Reshaping a minibinder against a Nitrososphaeria phosphoribosyltransferase

A phenylalanine stands out from a loop of the target, a phosphoribosyltransferase from Nitrososphaeria, and the strands of a 70-residue minibinder gather around it. All structures and binding outcomes described here are computed, and none has been measured.

Target sequence: MDISFKKNLKCTDKEIILNWNDIDKLIECICRKIKIKLENVLKEYEIIAITNGGIIPATIISYSLGINIINLFPIINKKIIHEKMPFFDKTKRYLLIDEIYDTGKTFKKTSRCLKLINHLDIFLVKRYNTNSSNNQIYGKILDDHRWVVFPWEKTVIN

Starting binder: GIELKRLSKNKIGLRLEADDDASNKDDLVILYIVVDLEKFRDNEEEFRKDLSGFSDELVEEAIKKLKELD

Folding the sequences together gives this model.
């Protein structure tokens, strides 16, 4: 558990509330880890953003790393929208991005469709330290059951 | 099932859906991959190897349909 990160978060009885400064710190951490892991091959990567929660993190990471191509993996109401699915190239490398790893169900669904596709799993926060994999890169583990509110989800925060 | 979509002269989008044994529809395996027709012609065995998790019948039907587009 990252006690330092948790102490600096705005929390209510029911919610953990992330502001844009929190997002900046998480993305800095994630981009540093990506650069260390990938180094010279980073330029060969494209992004797959899981909709919609992954779109904003993916866009910021795209600009931070200089990765220009973002593909969308369309999930609405926890369902894959097969009619909108792009085709993926097994000769390419991808960063699969969402905002949170909670139970892992979303990443499990996407991994089935991406079976032949070379990808790393990227998320800003992980709720608990479960289902660890060398293919995961994230900012912080929350170790907390409360609902996570991202700054792009509420207009009345800040 | 099998769906093909021409993406360019030499690139075909392949959607390949496996029929799991009457299990949960949420557990269906569906692939959305690009097939490069030049590479497919040169190494059909690699294509079969990539799809080894699907039935031989489905893979052979996909190969037949790809050859018909070429």
């Amino acid at each position: 558990m990252d006690i330092s990160f948790k102490k600096n978060l705005k929390c209510t009885d029911k919610e953990i509330i992330l502001n844009w400064n929190d997002i900046d710190k998480l993305i800095e951490c994630i981009c540093r880890k990506i650069k260390i892991k990938l180094e010279n091959v980073l330029k060969e990567y494209e992004i797959i953003a899981i909709t919609n929660g992954g779109i904003i993190p993916a866009t910021i990471i795209s600009y931070s790393l200089g990765i220009n191509i973002i593909n969308l993996f369309p999930i609405i109401n926890k369902k894959i929208i097969h009619e909108k699915m792009p085709f993926f190239d097994k000769t390419k490398r991808y960063l699969l991005i969402d905002e949170i790893y909670d139970t892992g169900k979303t990443f499990k669904k996407t991994s089935r469709c991406l079976k032949l596709i070379n990808h790393l799993d990227i998320f800003l926060v992980k709720r608990y330290n479960t289902n660890s994999s060398n293919n995961q890169i994230y900012g912080k583990i929350l170790d907390d059951h409360r609902w996570v509110v991202f700054p792009w989800e509420k207009t009345v925060i800040n | 099932g099998i769906e093909l979509k021409r993406l360019s002269k030499n690139k075909i989008g392949l959607r390949l859906e496996a029929d799991d044994d009457a299990s949960n529809k949420d557990d269906l395996v569906i692939l959305y991959i690009v097939v490069d027709l030049e590479k497919f012609r040169d190494n059909e065995e690699e294509f079969r190897k990539d799809l080894s998790g699907f039935s031989d019948e489905l893979v052979e039907e996909a190969i037949k349909k790809l050859k018909e587009l070429d």

That phenylalanine is target Phe87, covered by binder Lys5, Leu7, Tyr32 and Val34. The latter two, on the binder's third strand, also form backbone hydrogen bonds with target Phe88. Every target residue named here is numbered above 70, so lower numbers always belong to the binder. Each variant is built on and compared with the reference, the best design so far, which at first is the starting binder.

The first variant changes Val29 to Gly and Ile30 to Pro in a binder loop, where Val29 grazes target Arg112 and Ile30 rests against His82. Predicted affinity falls sharply, and no reliable bound arrangement emerges. Glycine loosens a backbone while proline restricts it, so together they may reshape the approach to the third strand in this sequence.

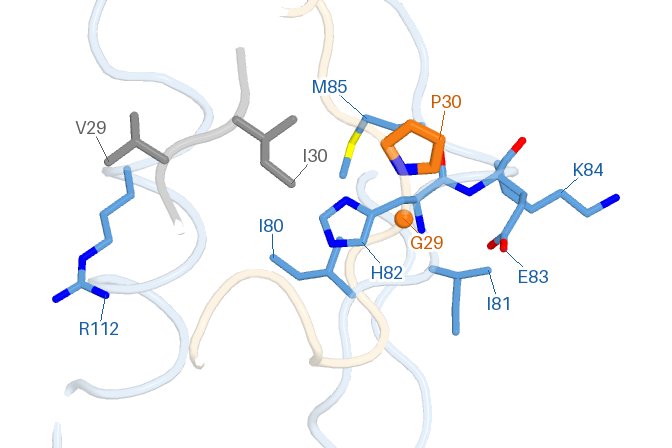
Ile30 to Pro and Val29 to Gly, overlaid on the reference pose near target His82 and Arg112, with old side chains gray, new ones orange and target residues blue. Only one of the repeated predictions is pictured each time, with dashes for its possible hydrogen bonds; the text counts only contacts that most of the models share.

Next come Leu14 to Tyr, Glu46 to Tyr and Leu51 to Ile. Leu14 and Leu51 lightly touch target Phe87 and Leu116 respectively, while Glu46, on the second helix, forms a salt bridge with Lys90. The set is predicted to diminish binding. Tyr46 lies against Lys90 but cannot pair with its charge, and Ile51 makes no lasting contact. These losses may outweigh a new salt bridge from binder Asp26 to target Lys109.

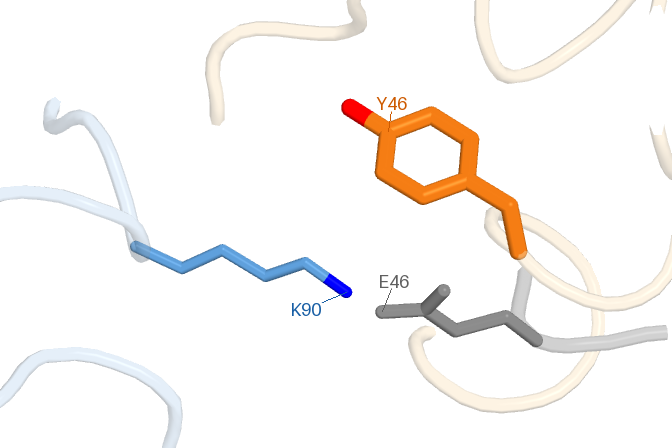
Glu46 to Tyr beside target Lys90.

Another variant combines Leu14 to Ile, Asp26 to Ala, Tyr32 to Phe and Glu46 to Arg. Leu14 and Asp26 are marginal contacts, whereas Tyr32 hydrogen-bonds to target His82 and Glu46 pairs with Lys90. Predicted affinity falls steeply, leaving the binder's placement uncertain. Removing the tyrosine hydroxyl and setting a positive charge near Lys90 are both plausible causes.

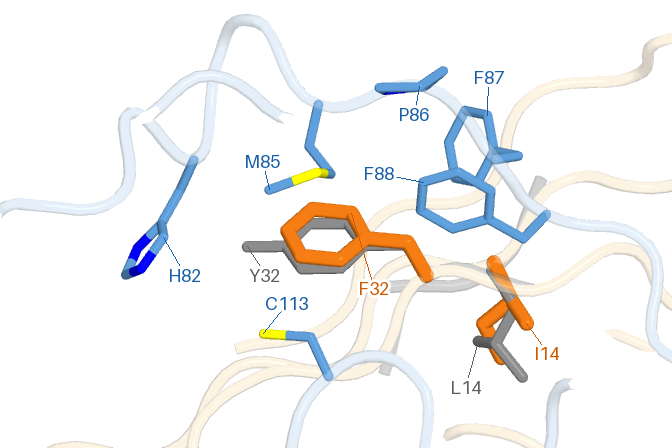
Tyr32 to Phe and Leu14 to Ile among target His82, Met85 and Phe87.

Leu14 to Glu, Arg15 to Ile and Leu51 to Phe alter residues at the fringe: the first two skim target Phe87, Arg15 also reaches His82, and Leu51 brushes Leu116. A large fall in predicted affinity follows, without a dependable model of the complex. Those faint contacts explain little, though the swaps might disturb the binder's own fold.

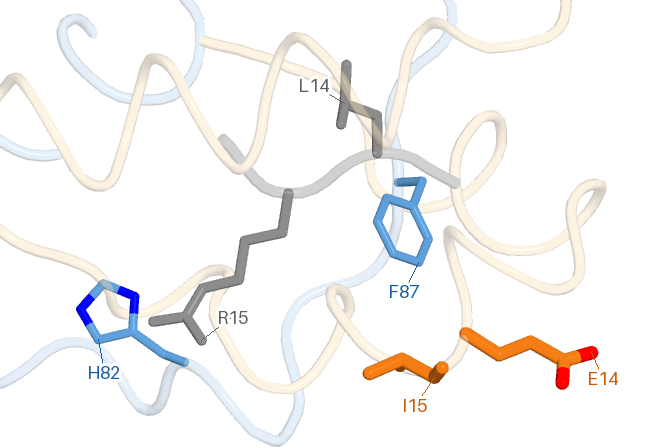
Arg15 to Ile and Leu14 to Glu, superimposed on the reference pose by target His82 and Phe87.

Ile30 to Leu, Leu31 to Phe and Leu51 to Gln replace a contact with target His82 and the leucines near Leu116, of which Leu31 fits more closely. This variant is predicted to diminish binding greatly and cannot be placed with confidence. Extra bulk at 31 and polarity at 51 could both unsettle the hydrophobic packing around Leu116.

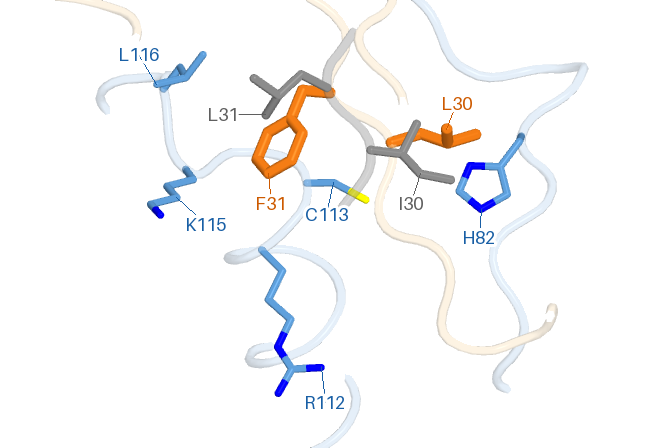
Leu31 to Phe and Ile30 to Leu near target His82, Lys115 and Leu116.

Leu31 to Phe returns with Asp26 to Glu, changing the neighbor of target Leu116 and a loop residue that just reaches Arg112. Predicted affinity falls. Phe31 lies against Lys115 and Leu116, and binder Asp20 gains a salt bridge to Lys115, but Glu26 has no stable partner. Glu46 also loses Lys90, and Asp50 leaves Leu116, suggesting that the ring fits at a cost to the second helix's contacts.

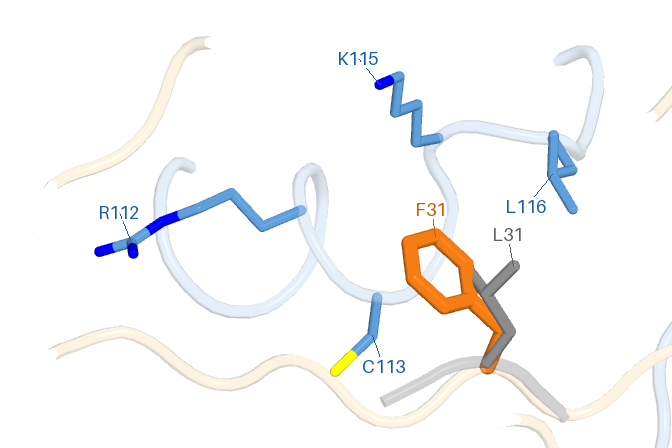
Leu31 to Phe with target Arg112, Cys113, Lys115 and Leu116.

The following variant makes the swaps Leu14 to Tyr, Tyr32 to Lys and Glu46 to Tyr. In the reference, Tyr32 spreads across target His82, Met85 and Phe87, with Leu14 at the edge of that patch and Glu46 holding Lys90. Predicted affinity drops far, and the docking is unresolved. Lysine probably cannot replace a broad aromatic face, and the acidic partner for Lys90 is gone too.

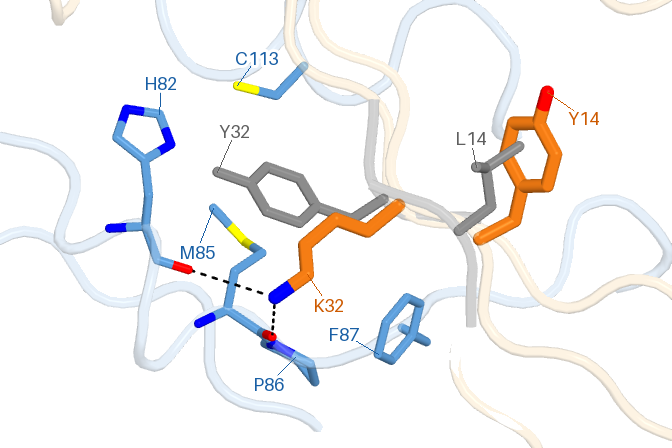
Tyr32 to Lys and Leu14 to Tyr around target His82, Met85 and Phe87.

Tyr32 to Arg, paired with Asp26 to Glu, changes the same ring and the light contact with target Arg112. The pair is predicted to diminish binding severely, with no trustworthy arrangement to inspect. Arginine is flat at its tip but charged and flexible. Since the phenylalanine and lysine variants fare similarly, this site may need both ring and hydroxyl, although no variant changes Tyr32 alone.

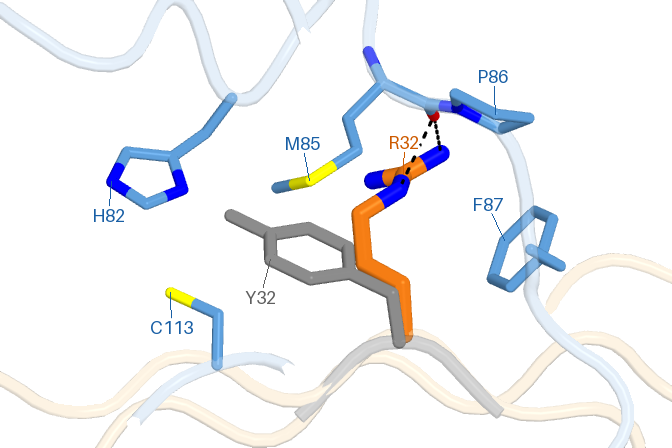
Tyr32 to Arg beside target His82, Met85, Phe87 and Cys113.

Leu14 to Phe, Leu31 to Asp and Leu51 to Lys replace the leucine bordering target Phe87 and those facing Leu116. Predicted affinity falls heavily, and no clear binding mode remains. A likely difficulty is that charged groups give up favorable contact with water when pressed against a leucine.

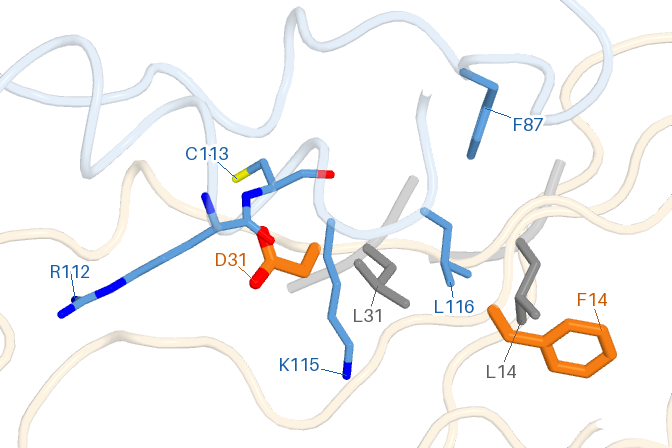
Leu31 to Asp and Leu14 to Phe, laid over the reference pose near target Phe87 and Leu116.

Arg15 to Tyr and Lys39 to Leu remove positive charges that make glancing contacts, Arg15 with target His82 and Phe87, and Lys39 with Thr91. Here predicted affinity falls. Tyr15 only skims Phe87 and Leu39 only skims Thr91, while binder Asp26 gains a backbone hydrogen bond with Arg112 and Tyr32 reaches Cys113. The contacts do not explain the decline.

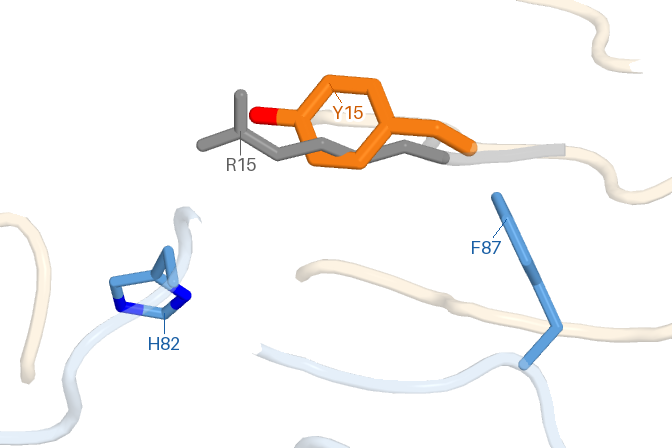
Arg15 to Tyr near target His82 and Phe87.

Leu7 to Ala, Leu14 to Ile and Ile33 to Leu span the binder's strands. Leu7 covers target Phe87, Leu14 grazes it, and Ile33 sits against Leu116. Together they are predicted to diminish binding. Ala7 no longer reaches the target, Ile14 stays marginal, and Leu33 contacts Lys90 instead. Uncovering Phe87 is a reasonable explanation, though it is not isolated.

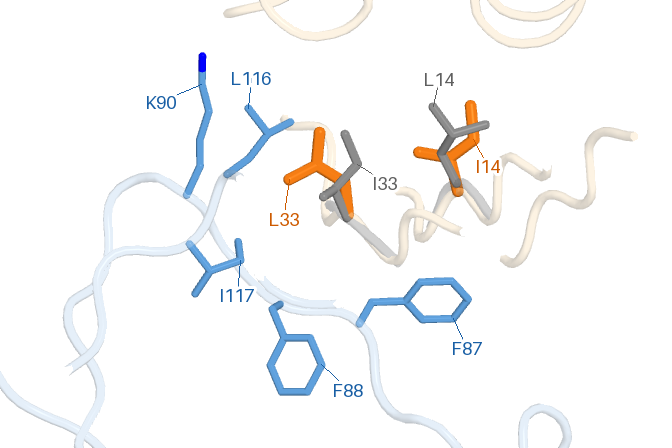
Ile33 to Leu and Leu14 to Ile with target Phe87, Lys90 and Leu116.

Val29 to Gly now appears with Leu31 to Gln and Leu58 to Val. Val29 brushes target Arg112, Leu31 leans on Leu116, and Leu58, on the third helix, has no regular target contact. Predicted affinity rises, making this the reference. Gln31 hydrogen-bonds to the backbone of Arg112 and Lys115 while fitting against Cys113 and Leu116. Its neutral amide probably satisfies backbone groups exposed where the target helix ends. That may offset the loss of the salt bridge from Glu46 to Lys90 and of Asp50's contact with Leu116.

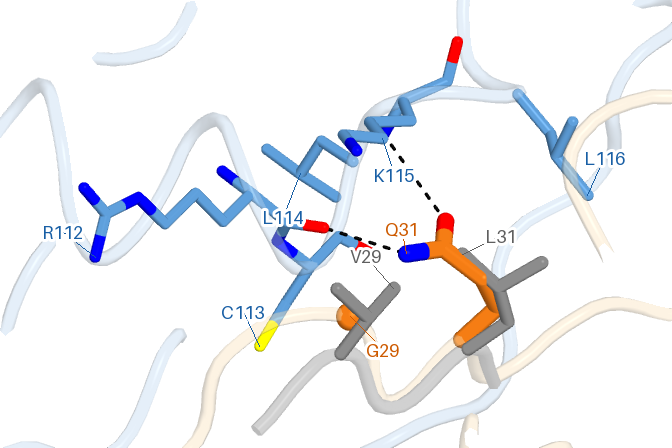
Leu31 to Gln and Val29 to Gly along target Arg112 through Leu116.

Leu28 to Phe and Asp42 to Lys change a loop residue that scarcely meets target Arg112 and a first-helix residue without a steady partner. They are predicted to boost binding, and both are carried forward. Phe28 settles against Lys115, while Lys42 stays out of contact. The hydrocarbon stem of a lysine can support an aromatic ring, which may explain the gain, although the charge reversal could contribute.

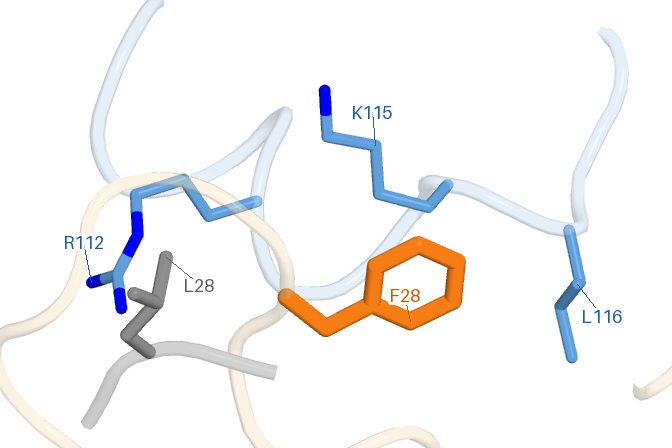
Leu28 to Phe near target Arg112, Lys115 and Leu116, with the old binder overlaid on the new pose.

The next swaps are Arg15 to Leu, Gln31 to Tyr and Asp50 to Trp. Arg15 borders target Phe87, Gln31 bonds to the target backbone, and Asp50 forms a salt bridge with Lys90. Predicted affinity falls sharply, and no convincing complex forms. Bulky rings probably cannot reproduce either the amide's hydrogen-bond geometry or the charge pair.

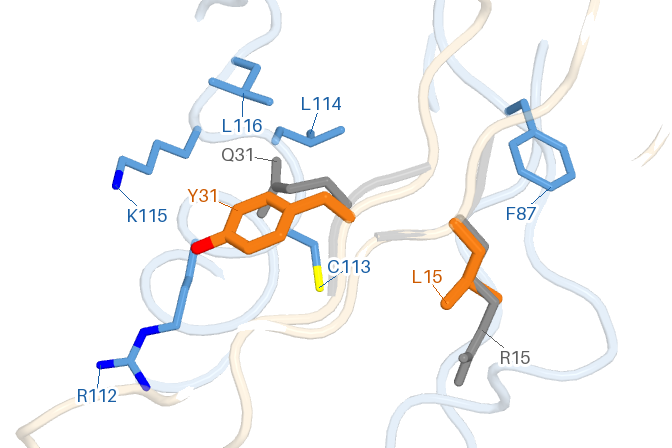
Gln31 to Tyr and Arg15 to Leu with target Phe87, Arg112 and Lys115.

Leu14 to Tyr joins the loop swaps Ser23 to Tyr, Asp26 to Tyr and Gly29 to Glu. Leu14 and Asp26 lightly touch target Phe87 and Lys115 respectively, Ser23 has no lasting contact, and Gly29 now shares a backbone hydrogen bond with Arg112. The combination is predicted to diminish binding greatly, with its position left undefined. Larger side chains may prevent the loop from bending close to the target helix.

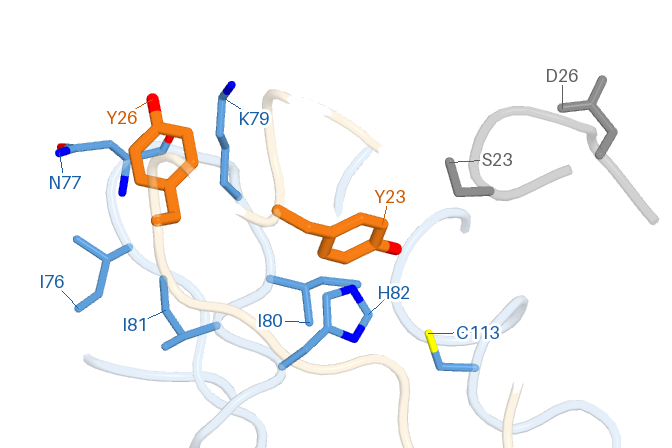
Asp26 to Tyr and Ser23 to Tyr, placed on the reference pose near target Lys79, Ile80, Ile81 and His82.

Leu16 to Val, Asp26 to Glu, Ile30 to Pro and Ile33 to Leu come together. Leu16 lacks a steady contact, Asp26 grazes target Lys115, Ile30 meets His82, and Ile33 meets Leu116. Predicted affinity rises, and the reference takes all four. Glu26 makes a backbone hydrogen bond with Arg112, Pro30 keeps the His82 contact, and Leu33 touches both Leu116 and Ile117. A better-seated loop and wider hydrophobic contact may be responsible. Each of these three swaps also occurs in an earlier losing variant, so a group's result is no verdict on each member.

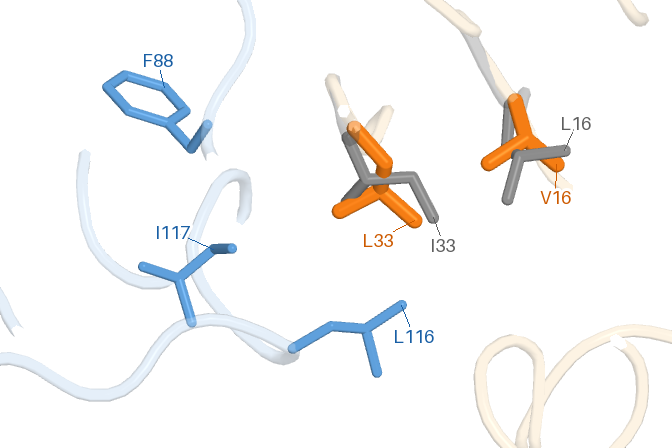
Ile33 to Leu and Leu16 to Val near target Phe88, Leu116 and Ile117.

Lys39 to Arg and Gly53 to Phe alter a residue that skims target Thr91 and a loop glycine with no regular contact. The pair is predicted to boost binding and is kept. Phe53 covers Lys115 and Leu116, Glu46 regains its salt bridge to Lys90, Phe28 adds a backbone hydrogen bond with Arg112, and Tyr32 reaches Cys113. Meanwhile Gln31 lets go of Leu116, and Leu33 of Ile117. Because Arg39 sits near the like charge of Lys90, the new ring seems the likelier source of the gain.

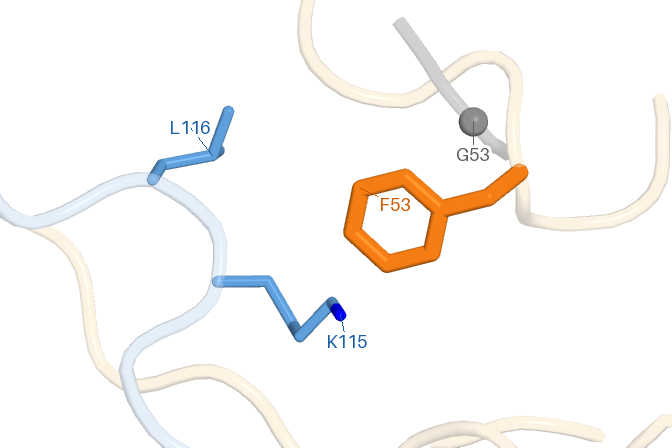
Gly53 to Phe beside target Lys115 and Leu116.

This variant is the best overall, with a confidently modelled interface and predicted affinity far above that of the starting binder.

Final binder: GIELKRLSKNKIGLRVEADDDASNKEDFGPQYLVVDLERFRKNEEEFRKDLSFFSDEVVEEAIKKLKELD

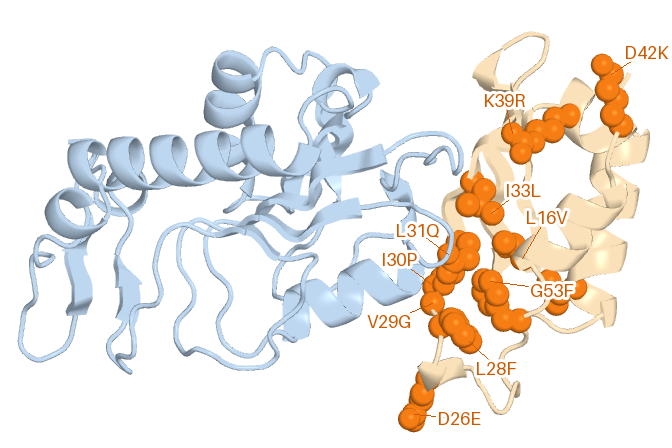
The final complex, with the target pale blue, the binder pale orange and side chains that differ from the start as orange spheres.

For this target, the predictions favor a binder strand that pairs with the backbone of target Phe88 through Tyr32 and Val34. Tyrosine suits position 32 by offering a hydrogen bond to His82 and a ring for Met85 and Phe87, while Lys5 and Leu7 complete the cover over Phe87. Acidic side chains at 46 and 50 suit target Lys90.

Around the end of the target helix, they favor a neutral amide at 31, led in by a loop with Gly29 and Pro30 that makes backbone hydrogen bonds with Arg112. Aromatic rings at 28 and 53 and an aliphatic side chain at 33 cover target Lys115 and Leu116. They disfavor replacing Tyr32, shortening Leu7, removing the acids facing Lys90, crowding the loop, or putting a ring or a negative charge at 31. Every variant that alters Leu14 or Leu51 also loses predicted affinity. Since all swaps come in groups, each single-position preference remains an inference.